The target is a DUF1059 domain-containing protein from the Parcubacteria group.

Target sequence: MKKLTCKNVGVECDGVFEADTEDEVIKLAAEHAAAAHNLPKIPPYLEKKCRDFIKGIRDGEANETV

Starting minibinder sequence: SGYSPEEIAALKKKAKKVLREEFEKELEEKGASKKAKKAARKMLEENIDDVAEVAVEAGPDQIEKVAKLHVKIMIKDEDVQEIIKALG

Every structure and every effect on binding described here is computed, not measured.

The first mutant gives the binder lysine in place of Glu57, lysine in place of Glu78 and arginine in place of Glu82, and predicted binding is unchanged. Position 57 trades a salt bridge with target Lys41 for contact with target Pro40, while the other two contribute little before or after. That charge pair seems dispensable, and the starting sequence remains the working design.

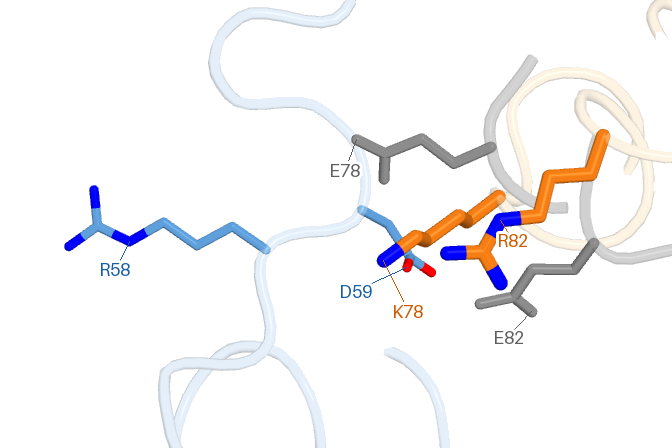
Lysine in place of Glu78 and arginine in place of Glu82, with old side chains gray, new ones orange, and target Arg58 and Asp59 blue. Throughout, dashed lines are the polar contacts of just the one model drawn; the text follows the consensus of the predictions, so the two can differ.

Isoleucine in place of Lys76, with serine in place of Glu82, scores level with the working design. Isoleucine rests against target Gly10 as lysine did, suggesting that this contact needs no charge. Position 82 stays out of the interface.

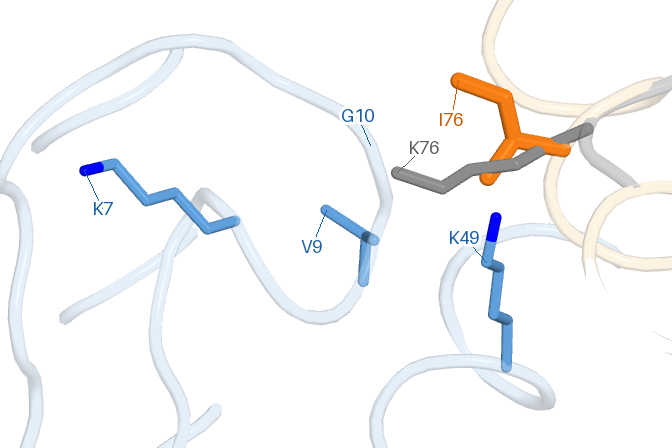
Isoleucine in place of Lys76, with target Val9, Gly10 and Lys49.

Leucine in place of Glu57 and isoleucine in place of Leu69 are predicted to be harmless. Leucine cannot keep the salt bridge but lies against target Pro40 and Lys41, and isoleucine preserves the nonpolar contact with target Leu39.

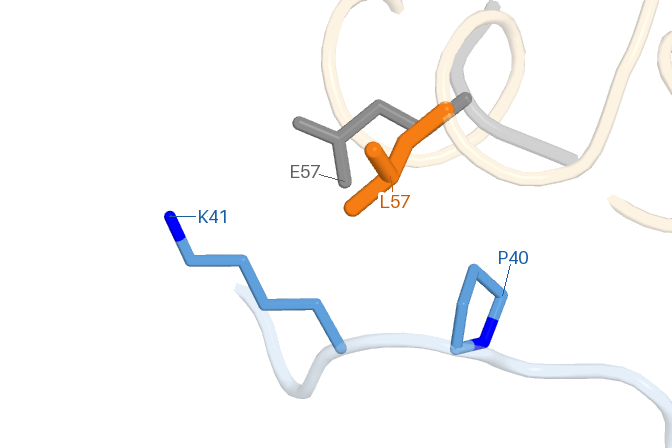
Leucine in place of Glu57, with target Pro40 and Lys41.

With serine in place of Asp61 and proline in place of Glu78, predicted binding is about the same. Glu78 only grazed target Phe53 and Arg58, and proline meets target Asp59 without evident benefit. Neither residue at position 61 engages the target.

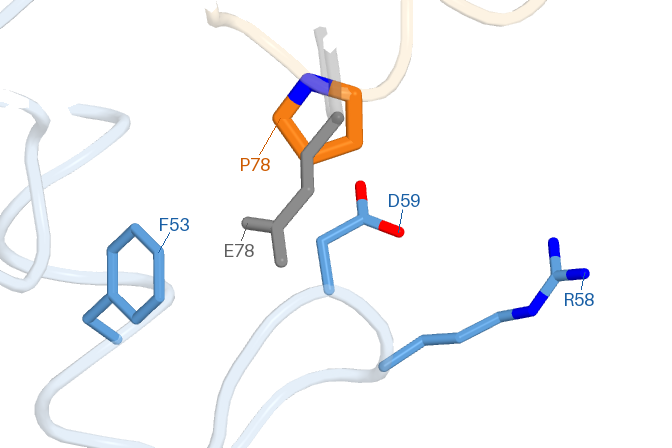
Proline in place of Glu78, with target Phe53, Arg58 and Asp59.

Glutamate in place of Ala9 and valine in place of Ala32 leave predicted binding unchanged. These positions, in the binder's first helix and a loop, have no lasting contact with the target, which probably explains the tolerance.

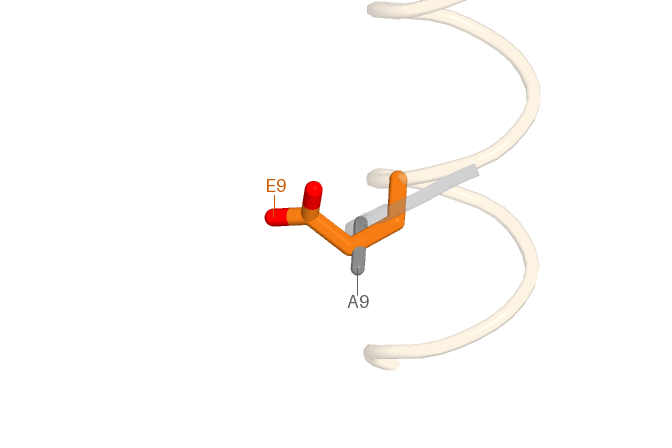
Glutamate in place of Ala9, with no target residue nearby.

Methionine in place of His70 is predicted to strengthen binding. Histidine, in the binder's third helix, touched target Pro43 and Tyr45 and hydrogen-bonded to the latter. Methionine keeps target Pro43 and reaches target Leu39 and Leu46, while binder Asp77 now hydrogen-bonds to the tyrosine. A flexible, nonpolar side chain apparently suits this hydrophobic patch better than a polar ring. This mutant becomes the working design.

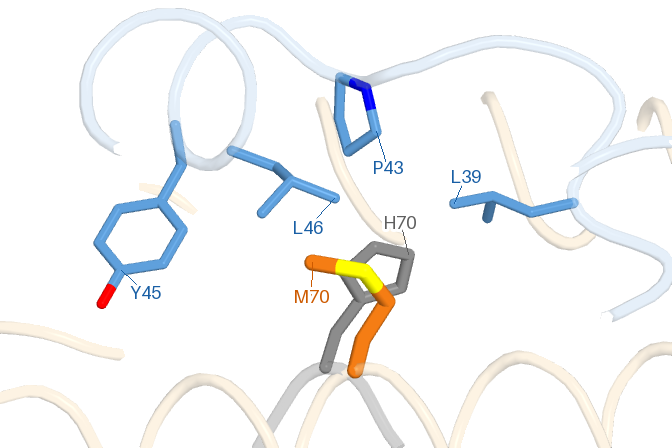
Methionine in place of His70, with target Leu39, Pro43, Tyr45 and Leu46.

Serine in place of Val54, together with phenylalanine in place of Ile73, scores far below the working design. Val54 covered target Leu39, Pro40, Lys41 and Pro43, and Ile73 met target Val11 and Leu46. The mutant cannot be placed reliably on the target, so its contacts are unknown. Serine may be too small and polar, phenylalanine too bulky, or both.

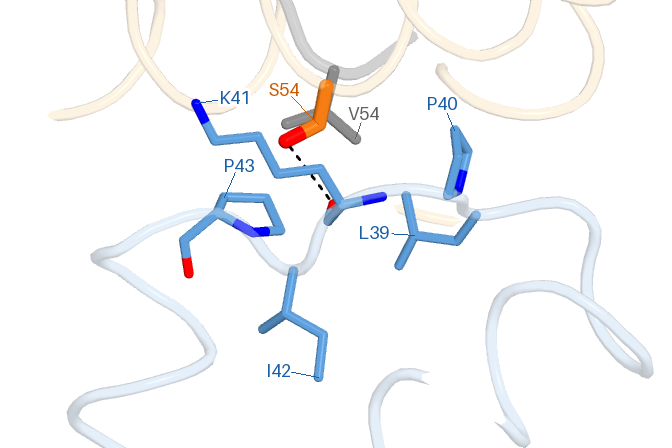
Serine in place of Val54, with the target stretch from Leu39 to Pro43.

Proline in place of Asp50 and isoleucine in place of Val51 improve predicted binding. In the binder's second helix, proline takes over aspartate's contact with target Pro44, and the longer isoleucine reaches target Pro43, which valine no longer touched. Binder Leu69 also gains target Val11. Nonpolar surfaces plausibly suit the target's proline rings, though neither change is tested alone. Both are carried forward.

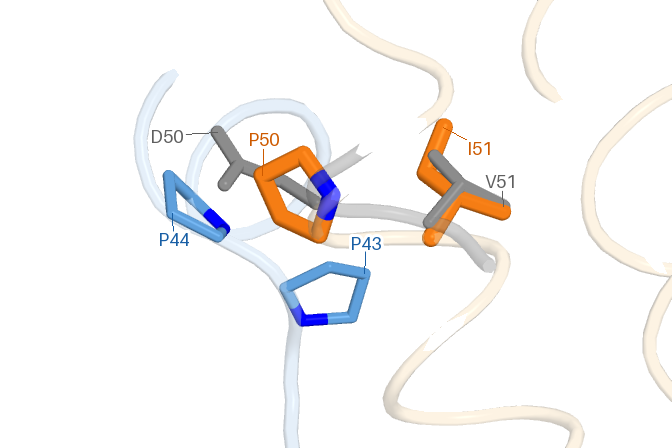
Proline in place of Asp50 and isoleucine in place of Val51, with target Pro43 and Pro44.

Asparagine in place of Lys65, alanine in place of Val71 and glutamine in place of Lys72 make no appreciable difference to the score. Where Lys65 brushed target Asn38, asparagine hydrogen-bonds to the backbone of target His37, and positions 71 and 72 remain unengaged. Binder Asp77 loses its salt bridge with target Lys49, perhaps offsetting the gain. None of these changes is kept.

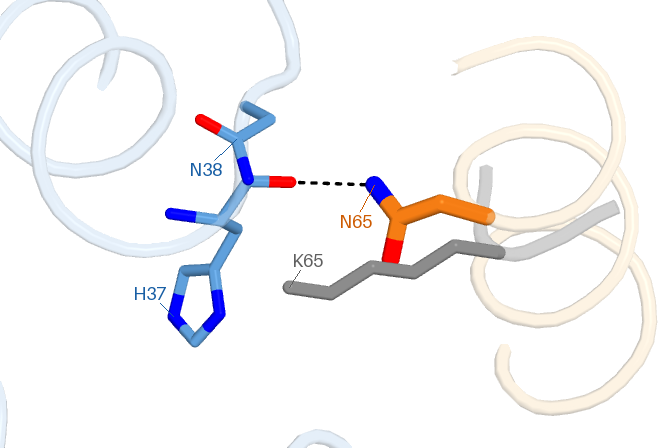
Asparagine in place of Lys65, with target His37 and Asn38.

Glycine in place of Pro50, leucine in place of Ala58 and asparagine in place of Asp77 are predicted to weaken binding greatly. Glycine hardly reaches target Pro44. Asparagine still touches target Lys49 but loses the salt bridge to it and the hydrogen bond to target Tyr45. Leucine stays on target Pro40, and its bulk may push the helix away, since binder Ile51 and Val54 both lose contacts. Any of the three could be responsible.

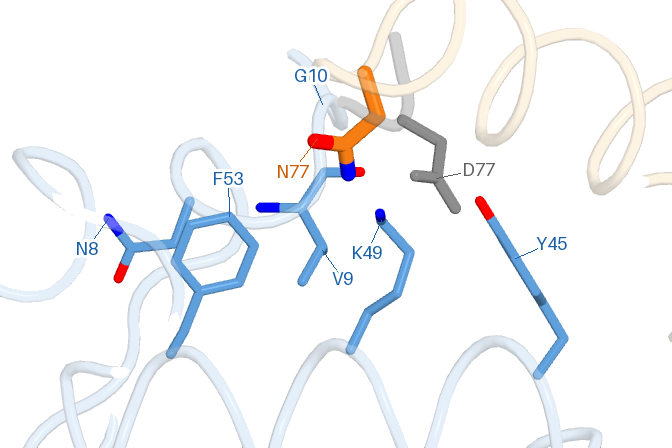
Asparagine in place of Asp77, with target Tyr45 and Lys49.

Histidine in place of Asn47, paired with glutamine in place of Lys72, is predicted to be harmless. Histidine leans on target Tyr45 as asparagine did, and glutamine only skims target Gly10. The working design stays as it is.

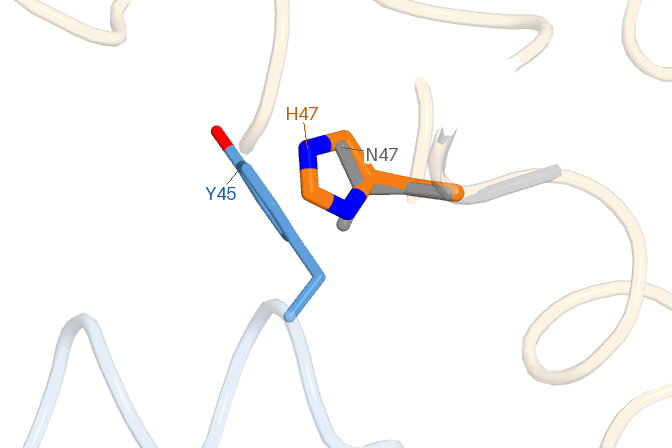
Histidine in place of Asn47, with target Tyr45.

A mutant with lysine in place of Glu26, asparagine in place of Lys65 and glutamine in place of Lys72 is superior by the score. Asn65 and Gln72 replace largely unengaged lysines and hydrogen-bond to the target backbone at His37 and Gly10, respectively. Binder Val66 and Leu69 also settle against target Leu39. Forming both hydrogen bonds may matter, since the earlier mutants with Gln72 lacked the second. Lys26 makes no steady contact, but an indirect effect of its charge is possible. All three changes enter the working design.

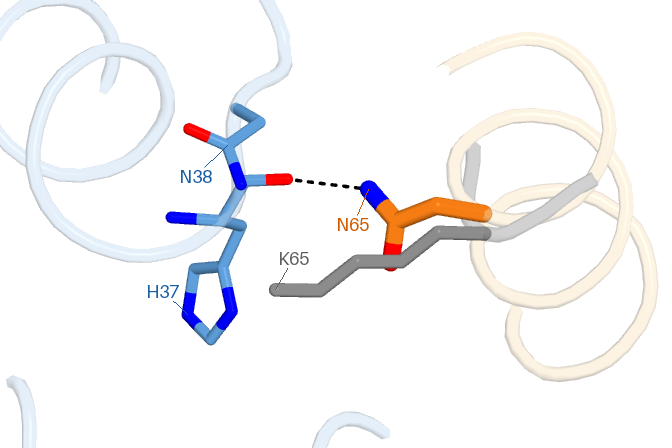
Asparagine in place of Lys65, with target His37 and Asn38.

With phenylalanine in place of Met43 and threonine in place of Leu69, predicted binding is reduced. Phenylalanine retains methionine's contact with target Tyr45. The shorter, more polar threonine holds target Leu39 but lets go of target Val11, and both backbone hydrogen bonds disappear. Leucine may help seat the third helix, although its role is not isolated.

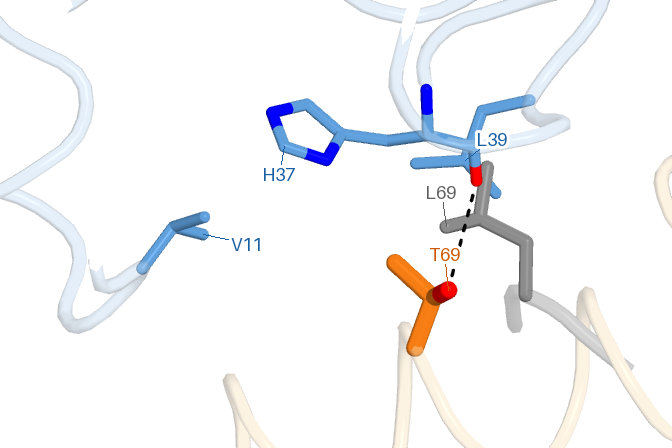
Threonine in place of Leu69, with target Val11, His37 and Leu39.

Asparagine in place of Met43 and isoleucine in place of Met70 are predicted to be harmful. Asparagine nearly loses target Tyr45, and isoleucine touches target Leu39 where methionine reached target Pro43 and Leu46. Position 70 may need reach as well as hydrophobicity, but the change at 43 could share the blame.

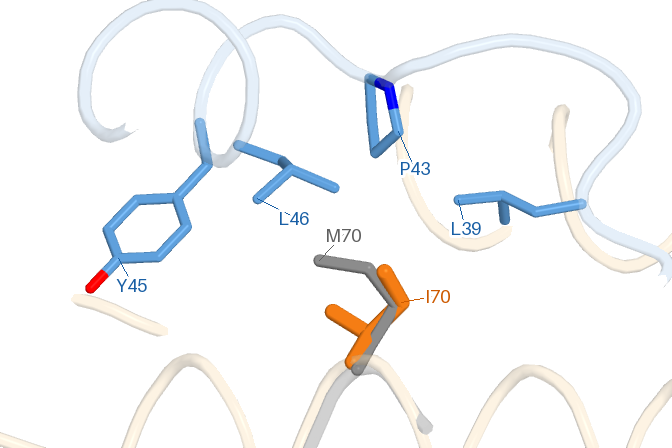
Isoleucine in place of Met70, with target Leu39, Pro43, Tyr45 and Leu46.

Aspartate in place of Glu53 leaves predicted binding unchanged. The charge is conserved, and neither side chain at this second-helix position holds on to the target.

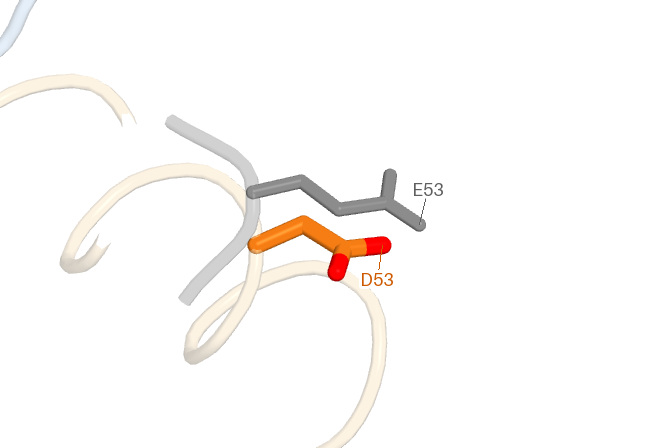
Aspartate in place of Glu53, with no target residue nearby.

Glycine in place of Ile73, combined with leucine in place of Glu78, is far inferior by the score. Glycine gives up isoleucine's contacts with target Val11 and Leu46 and may also loosen the helix. Position 78 has no stable contact in either design, so the loss of Ile73 is the likelier cause.

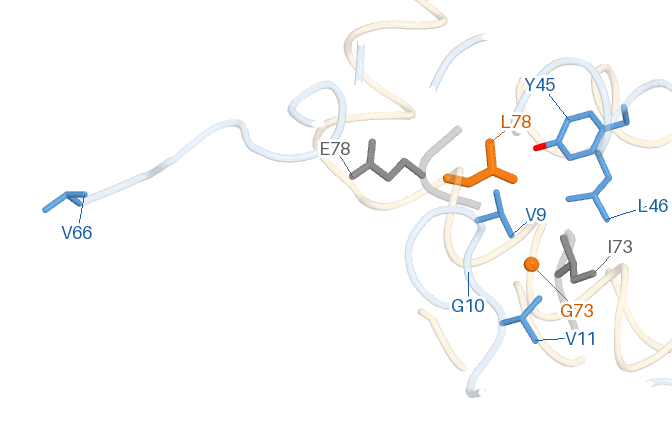
Glycine in place of Ile73 and leucine in place of Glu78, with target Gly10, Val11, Tyr45 and Leu46.

Leucine in place of Val66 and leucine in place of Gln72 are predicted to weaken binding. Leu66 keeps target Leu39 and adds target Asn38, but binder Leu69 loses its hold on that leucine, possibly through crowding. The Leu72 side chain cannot hydrogen-bond to target Gly10. Binder Lys76 bonds to that backbone instead, apparently without making up the difference.

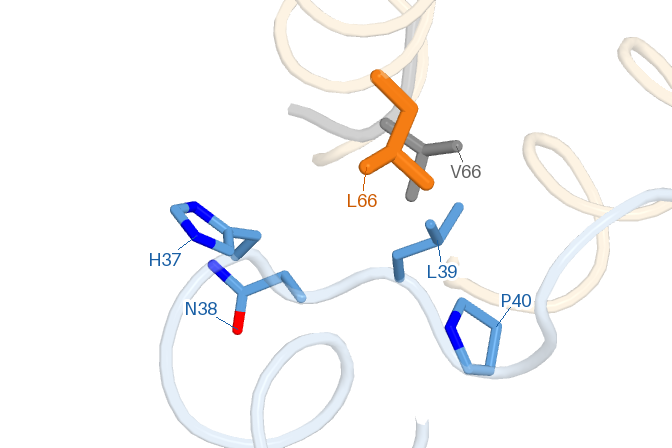
Leucine in place of Val66, with target His37, Asn38, Leu39 and Pro40.

Leucine in place of Ala40, with histidine in place of Asn47, scores above the working design, and both changes are kept. Position 40 has no steady target contact either way, and histidine again replaces asparagine against target Tyr45. Binder Met43 leaves that tyrosine, and binder Asp79 loses a salt bridge with target Lys49. The contacts do not explain the gain.

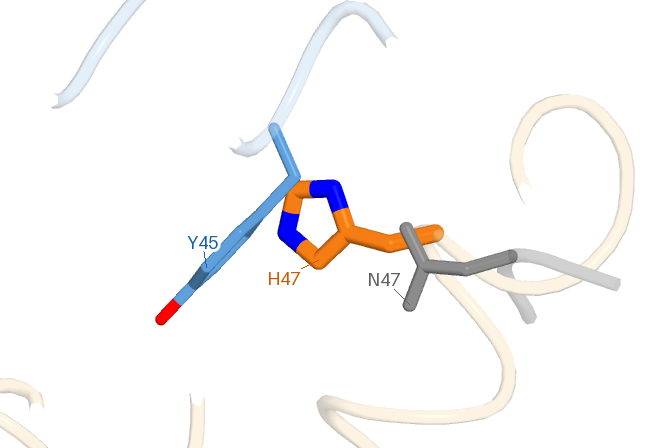
Histidine in place of Asn47, with target Tyr45.

This last mutant is the best design overall, scoring far above the start with a confidently predicted interface. It carries Lys26, Leu40, His47, Pro50, Ile51, Asn65, Met70 and Gln72.

Final sequence: SGYSPEEIAALKKKAKKVLREEFEKKLEEKGASKKAKKALRKMLEEHIDPIAEVAVEAGPDQIENVAKLMVQIMIKDEDVQEIIKALG

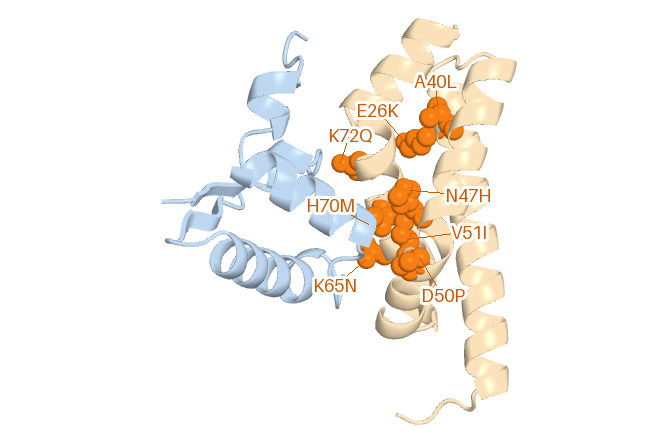
The final complex, with the target pale blue, the binder pale orange and the side chains that differ from the start as orange spheres.

The predictions favor a nonpolar binder face built from two helices. On one, Pro50, Ile51, Val54 and a small Ala58 cover the target's proline-rich stretch from Leu39 to Pro44. On the other, aliphatic Val66, Leu69 and Ile73 and a long, flexible Met70 cover target Val11, Leu39, Pro43 and Leu46. Methionine at 70 is the only gain traced to a single change. Alongside, binder His47 and Met74 lie against target Tyr45.

Around that core, the predictions favor polar partners: amides at binder positions 65 and 72 for the backbone of target His37 and Gly10, and aspartate at 77 for target Tyr45 and Lys49. Binder positions 57, 76 and 78 form salt bridges in the final model, yet tolerate substitution in the starting design. The changes to avoid, all judged in combinations, are those that shrink the binder's core or make it polar (50, 54, 69, 73), shorten the reach of 70, add bulk at 58, 66 or 73, replace Met43 with phenylalanine or asparagine, or remove the polar contacts at 72 and 77.